# Nanobody replacements against a T9SS C-terminal target domain

A phenylalanine on one of the target's strands is the landmark of this site, with a hydrophobic loop nearby and basic side chains around it. The target is a T9SS C-terminal target domain-containing protein from Ignavibacteriota, possibly just one domain of it, and the binder is a nanobody. Nothing here has been tested at the bench, so all structures and binding effects are model predictions.

Target sequence: MKLLVKYDPVENNDFSIIPKIFSLSQNYPNPFNPTTKIKYSLPIDARVNLIIYDILGREVKRLVSDEIIKAGNHTVEFNGTNLASGVYFYRLETDKFTDTKKMVLVK

Starting nanobody: QVQLVESGGGLVQPGGRLRLSCAASGFSGPIAVNQWYRQSPGTERELVAAIYIKLGFIDYGDSVKGRFTISRDNAKTTVYLEMNSLKPEDTATYYCSAFAKGNEYWGRGTQVTVSS

This is the structural model for those sequences.
Amino acid sequence: MKLLVKYDPVENNDFSIIPKIFSLSQNYPNPFNPTTKIKYSLPIDARVNLIIYDILGREVKRLVSDEIIKAGNHTVEFNGTNLASGVYFYRLETDKFTDTKKMVLVK
Amino acid sequence: QVQLVESGGGLVQPGGRLRLSCAASGFSGPIAVNQWYRQSPGTERELVAAIYIKLGFIDYGDSVKGRFTISRDNAKTTVYLEMNSLKPEDTATYYCSAFAKGNEYWGRGTQVTVSS
Repeated sequence: MKLLVKYDPVENNDFSIIPKIFSLSQNYPNPFNPTTKIKYSLPIDARVNLIIYDILGREVKRLVSDEIIKAGNHTVEFNGTNLASGVYFYRLETDKFTDTKKMVLVK
Repeated sequence: QVQLVESGGGLVQPGGRLRLSCAASGFSGPIAVNQWYRQSPGTERELVAAIYIKLGFIDYGDSVKGRFTISRDNAKTTVYLEMNSLKPEDTATYYCSAFAKGNEYWGRGTQVTVSS
């Protein structure tokens, strides 16, 4: 349970320390069943894609789809209930930063 | 007939270098993942390195990070494993694999022995 960030942007604006760099963190927990949290940091407002891929490089879920996201530290919950156990990847993409991490779903 | 053939193994001193090659032939479609695994007698196979081709993602086993490098040639028919700073613990049979069209294919392996 979380979601205040999702529906209350005031929390992000009032209390966030602006990070100095872009980053994409390893999901936690990992391995996960069926939920995990993915954290990323933006030093500036950016247009963000955060997309889940399978091992063939096929898109299986969009957690953030071409949205302007404010500078700050962000957490997104991912629910893998409808996916098979296995290896998945999440990629954060902005104009200035791209990174990809591996995660393992174990049901 | 799909075939993966490893070569380049041998005997090398600790601290030495080797380059393994894996030649792929007979594939009717694109390879999605190339991997190197290794196995010592009495142990389970362990992942050494993987390329997830469409993603452009490369993964290494913890014990080889910073020492080994996986790569592919421009023709995409040969996969390499550059092994530097070799240790006796790296002694194993090294197998290449490829995932294509929903199937996983394996070579027969090449022996690497790191010993004085």

Numbering runs sequentially along each chain, without an antibody scheme. The landmark is target F89, and the loop spans target I55, L56, G57 and R58. At the start, the binder's CDR2 supplies most of the contacts through Y52, K54, L55, F57 and D59, while F99 in CDR3 rests against the loop. Each step changes one binder residue in the reference, meaning the best design so far.

## Step 1: L to D at position 55

Replacing L with D at position 55 is expected to reduce affinity sharply. This CDR2 leucine lies against target Y53, G57 and F89 and makes a backbone hydrogen bond to target R91. The aspartate variant has no reliable pose, but burying a charge against aromatic rings is probably costly.

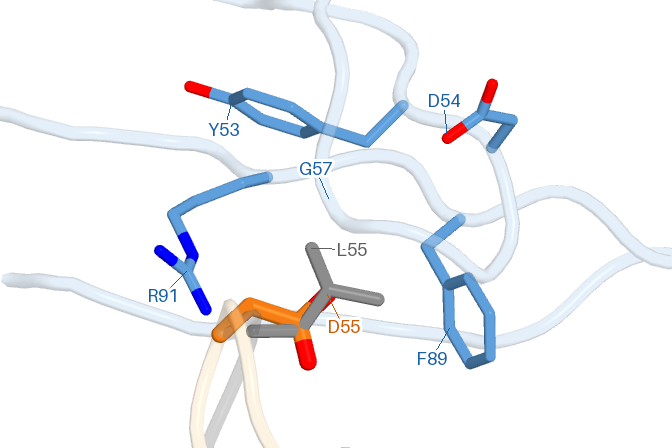
L to D at binder position 55, overlaid on the earlier pose near target Y53, F89 and R91, with the old side chain gray, the new one orange and target residues blue. In every panel, a dashed line is a polar contact in that particular model; a bond that most other predictions lack is treated as absent in the text.

## Step 2: D to S at position 59

With D to S at position 59, predicted affinity falls steeply. Binder D59, in CDR2, forms a salt bridge with target K102. Serine is shorter and neutral, and the model cannot place this variant confidently, which suggests the charge pair helps anchor the nanobody.

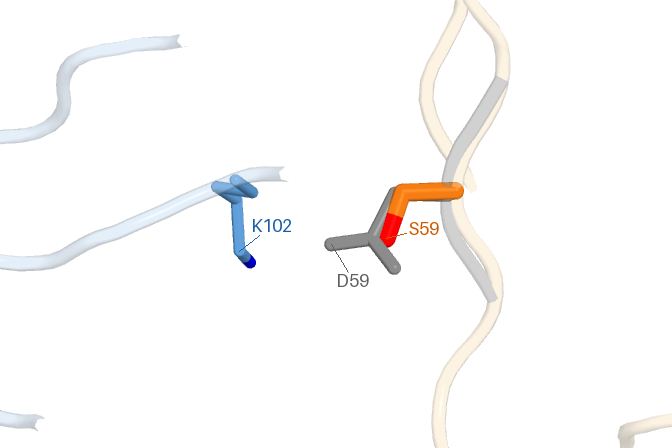
D to S at binder position 59, overlaid on the earlier pose beside target K102.

## Step 3: L to K at position 55

The predicted effect of L to K at position 55 is strongly negative. No dependable pose emerges. Lysine would bring a charge onto the surface leucine covers, close to the like charge of target R91. With both charges faring badly, the spot appears to favor a nonpolar residue.

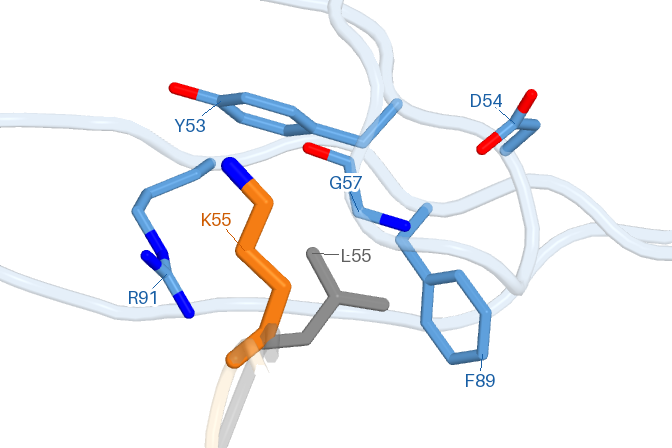
L to K at binder position 55, overlaid on the earlier pose near target Y53, F89 and R91.

## Step 4: L to Y at position 55

Predicted binding is greatly reduced by L to Y at position 55. A ring might seem a natural partner for target Y53 and F89, yet the pose becomes uncertain. Tyrosine may be too bulky, or its hydroxyl too polar, for the space leucine fills.

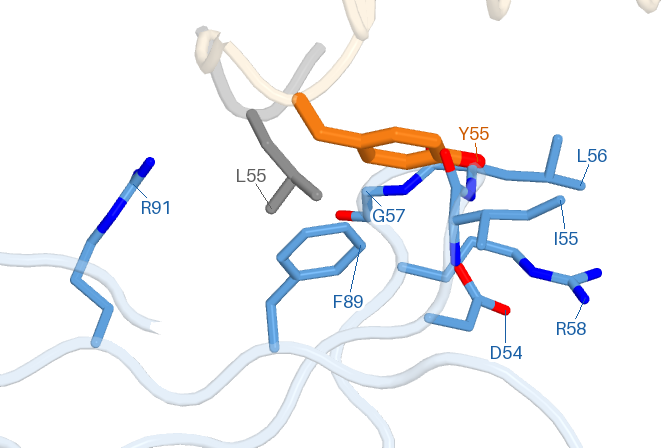
L to Y at binder position 55, overlaid on the earlier pose near target G57, F89 and R91.

## Step 5: G to D at position 102

Changing G to D at position 102 is expected to enhance affinity, and this variant becomes the reference. The CDR3 glycine has no lasting contact, whereas aspartate forms a salt bridge with target R58. Elsewhere, binder A32 gains contact with target L56, binder F99 loses it, and binder F57 leaves target K102. The new charge pair is the likeliest source of the gain.

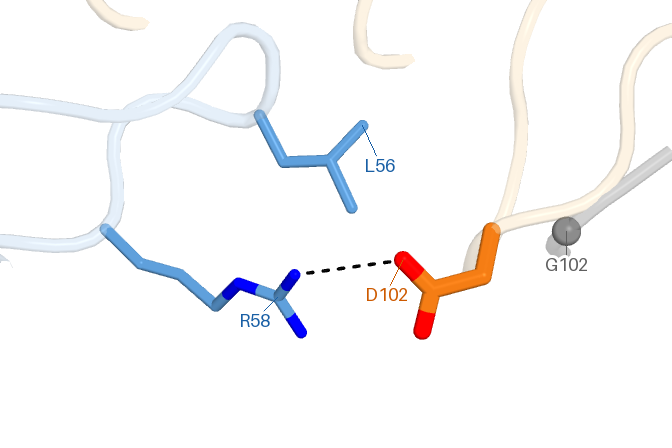
G to D at binder position 102, with target L56 and R58.

## Step 6: Y to L at position 52

For Y to L at position 52, predicted affinity drops heavily. Binder Y52, in CDR2, touches both target I55 and F89, linking loop and strand. The leucine variant gives no trustworthy pose. Being hydrophobic is apparently not enough, and the reach of the flat ring may matter.

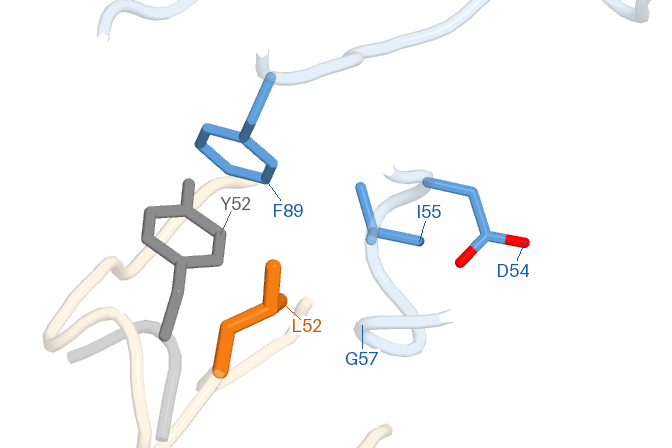
Y to L at binder position 52, near target I55 and F89.

## Step 7: D to N at position 59

D to N at position 59 has a large negative predicted effect. Asparagine keeps nearly the shape of aspartate but cannot form its salt bridge with target K102, and the model finds no settled pose. That points to charge as the important property.

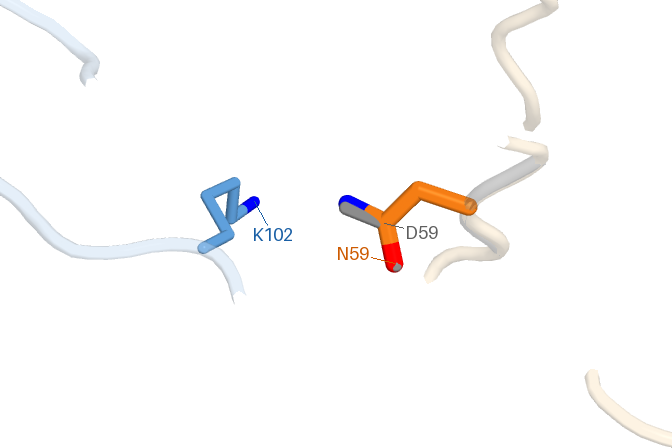
D to N at binder position 59, overlaid on the earlier pose beside target K102.

## Step 8: F to H at position 99

Predicted binding is improved by F to H at position 99, so the histidine joins D102 in the reference. Both the old and new CDR3 rings lie against target I55, and the contacts do not explain the gain. A smaller, more polar ring may simply suit this spot better.

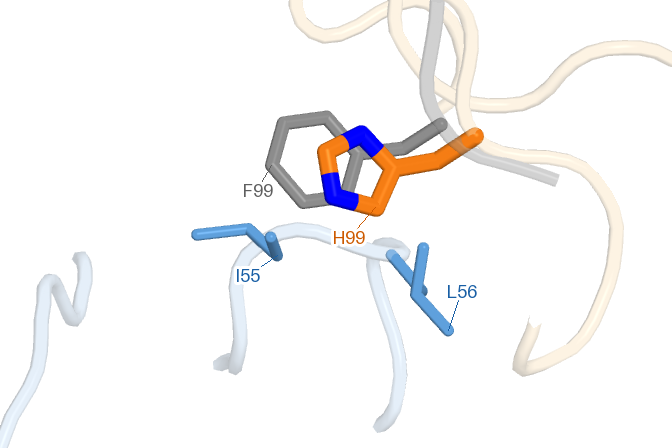
F to H at binder position 99, with target I55 and L56.

## Step 9: K to N at position 101

After K to N at position 101, predicted binding is essentially unchanged, and the reference keeps its lysine. That CDR3 residue only grazes target L56, and asparagine makes no consistent contact. There seems to be little here to lose.

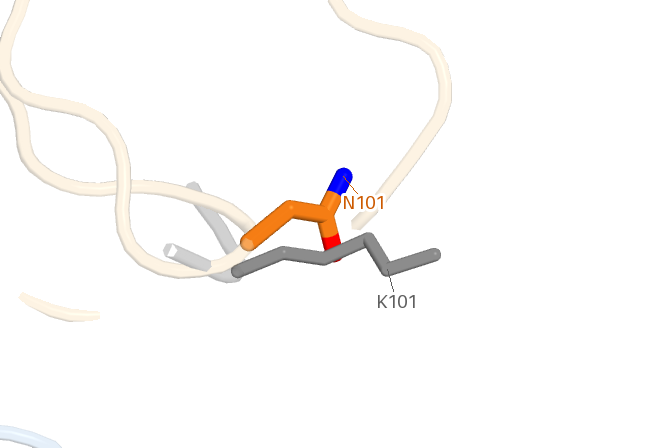
K to N at binder position 101, with no target residue close enough to draw.

## Step 10: K to L at position 101

The predicted effect of K to L at position 101 is neutral. Like lysine, leucine just brushes target L56, probably too lightly for a hydrophobic side chain to pay off. The reference stands.

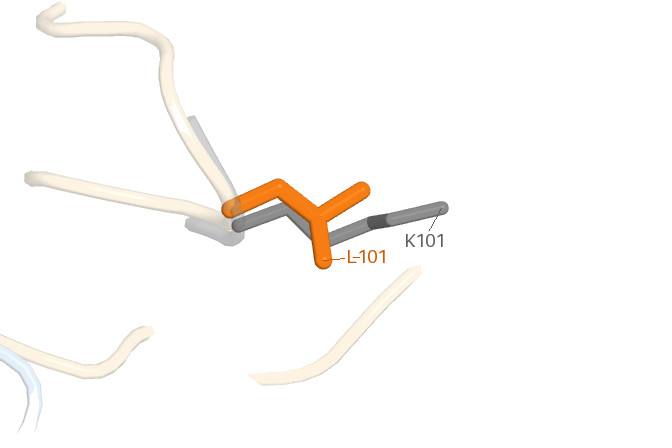
K to L at binder position 101, with no target residue near enough to show.

## Step 11: L to K at position 55

On the reference carrying H99 and D102, L to K at position 55 is expected to reduce affinity severely. Leucine's fit against target Y53, G57 and F89 again gives way to an uncertain pose. The CDR3 replacements do not appear to compensate for a charge here.

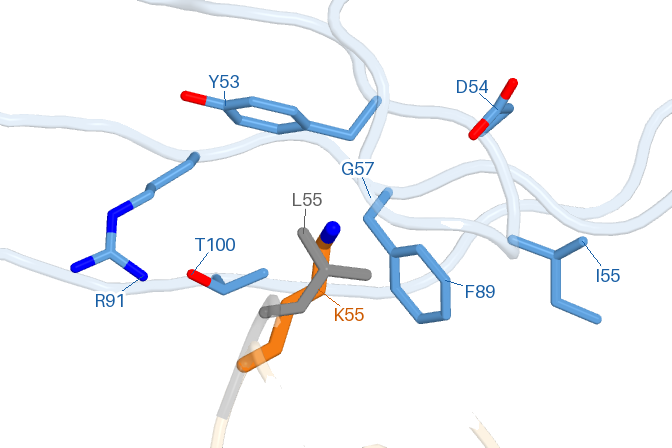
L to K at binder position 55, among target Y53, G57, F89 and R91.

## Step 12: V to F at position 33

Predicted affinity falls a long way with V to F at position 33. The CDR1 valine sits at the fringe of target I55 and L56. Phenylalanine presses against both, but binder H99 loses its contact with target I55. The larger ring may crowd out its neighbor, so added contact need not mean a better fit.

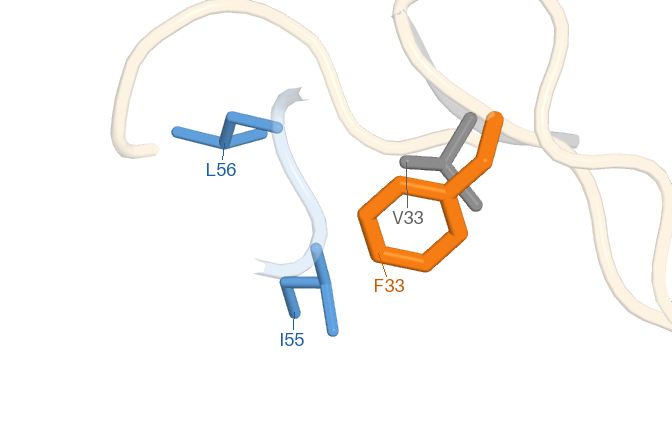
V to F at binder position 33, with target I55 and L56.

## Step 13: D to H at position 59

With D to H at position 59, predicted binding is much reduced. The salt bridge to target K102 dwindles to a glancing touch. Histidine is mostly neutral at physiological pH and offers the lysine no opposite charge.

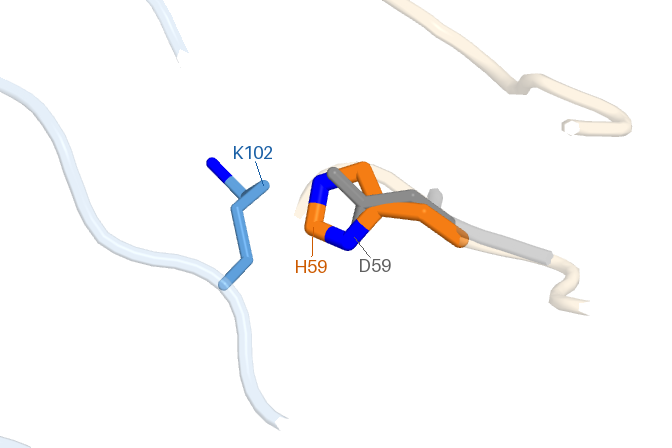
D to H at binder position 59, beside target K102.

## Step 14: L to Y at position 55

The predicted effect of L to Y at position 55 is strongly negative on this reference too. Tyrosine keeps leucine's contacts with target Y53, G57 and F89 and reaches target T100. Binder Y52 also gains target V87, and binder K54 hydrogen bonds to the backbone of target G57. However, the backbone hydrogen bond to target R91 disappears, suggesting that the ring shifts CDR2 out of its preferred seat.

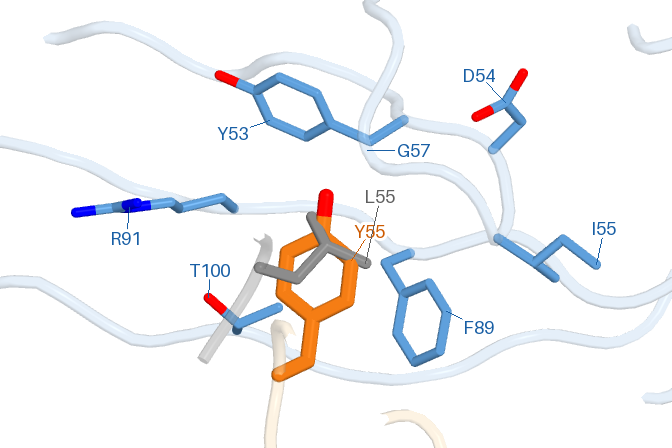
L to Y at binder position 55, among target Y53, G57, F89, R91 and T100.

## Step 15: D to Q at position 59

D to Q at position 59 is expected to reduce affinity substantially. Glutamine rests against target K102, but the salt bridge is gone. Together with serine, asparagine and histidine, it suggests that contact alone cannot replace the negative charge.

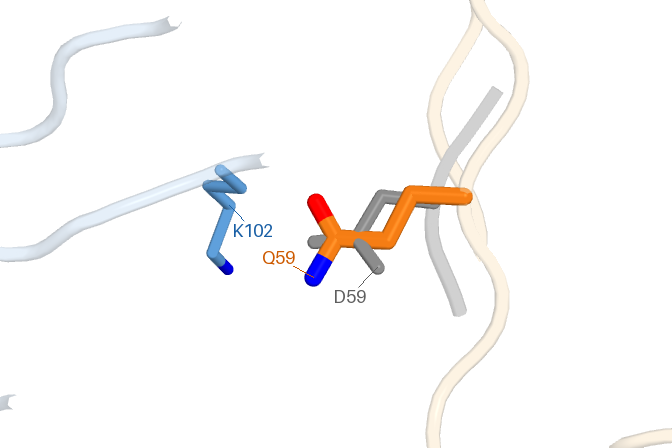
D to Q at binder position 59, beside target K102.

## Step 16: A to G at position 32

Predicted affinity rises with A to G at position 32, and the glycine is carried into the reference. The CDR1 alanine lies against target L56, while glycine only skims target I55 and L56. Lighter contact does not itself explain the gain. Removing the methyl group may relieve crowding or let the backbone adjust.

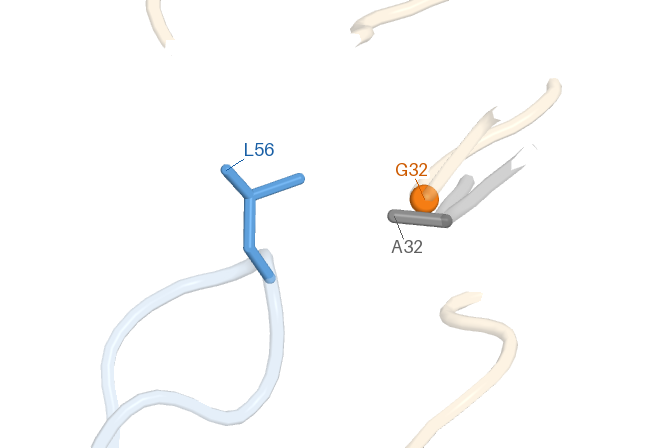
A to G at binder position 32, beside target L56.

## Step 17: L to F at position 55

For L to F at position 55, predicted binding is reduced, though less drastically than with the earlier replacements here. Phenylalanine contacts target Y53, F89, R91 and T100, while binder Y52 gains target V87 and binder F57 gains target K101. It loses the contact with target G57 and, like tyrosine, the backbone hydrogen bond to target R91. Even a nonpolar ring seems to fit less well than leucine.

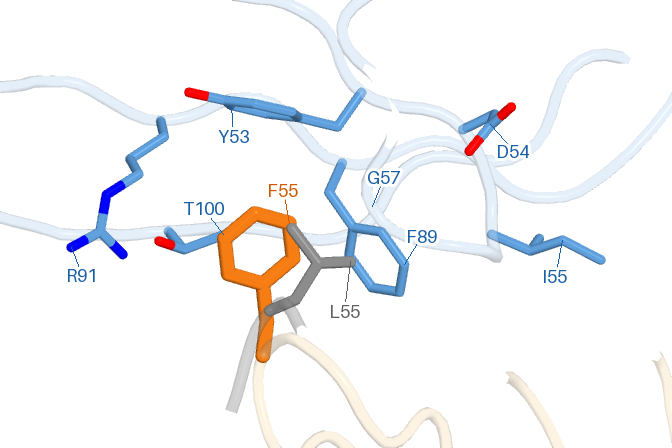
L to F at binder position 55, among target Y53, F89, R91 and T100.

## Step 18: K to N at position 101

With G32 in place, K to N at position 101 leaves predicted affinity about level. Both side chains make only marginal contact with target L56, consistent with a tolerant position. The lysine stays.

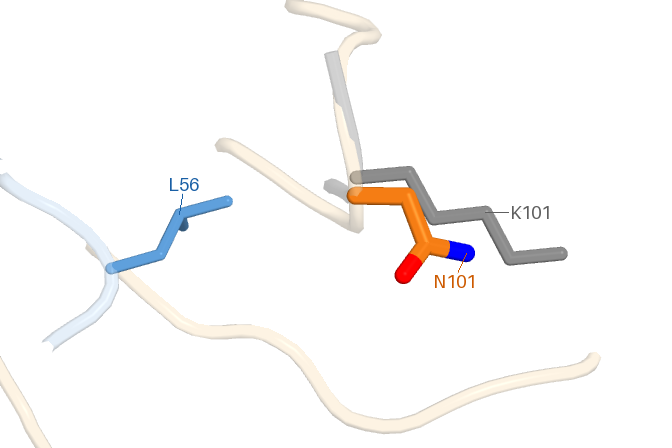
K to N at binder position 101, near target L56.

## The resulting design

The best design combines A to G at position 32, F to H at position 99 and G to D at position 102. Its predicted binding is greatly improved over the start, and its interface is modelled with confidence.

Final nanobody: QVQLVESGGGLVQPGGRLRLSCAASGFSGPIGVNQWYRQSPGTERELVAAIYIKLGFIDYGDSVKGRFTISRDNAKTTVYLEMNSLKPEDTATYYCSAHAKDNEYWGRGTQVTVSS

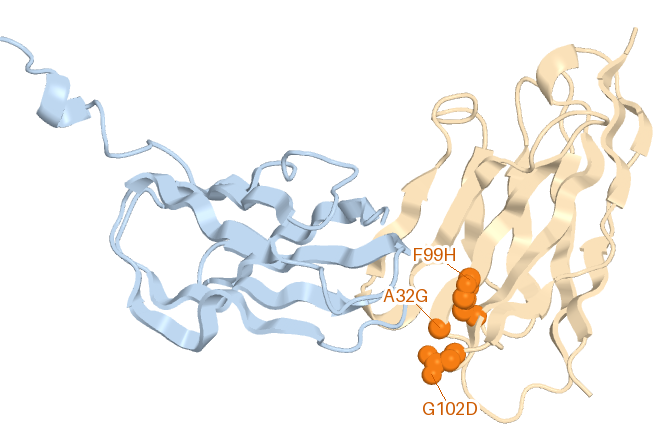
The whole final complex, with the target pale blue, the binder pale orange and the side chains that differ from the start as orange spheres.

## What this target wants

The predictions favor a hydrophobic core around target F89, carried by CDR2. Binder position 55 prefers leucine, which fits against target Y53, G57 and F89 while keeping the backbone hydrogen bond to target R91. Position 52 prefers tyrosine to leucine for spanning target I55 and F89. Binder F57 lies against target F89, T100 and K102, and binder K54 against target G57, though neither was varied.

Around that core, the model favors acidic partners for the target's basic residues: binder D59 for target K102 and binder D102 for target R58. Beside target I55 and L56 it prefers modest side chains, with glycine at binder position 32, valine at 33 and histidine at 99. Binder position 101 tolerates lysine, asparagine or leucine.

On these predictions, the things to avoid in the binder are charges or aromatic rings at position 55, losing the ring at 52, losing the negative charge at 59, and a bulky ring at 33.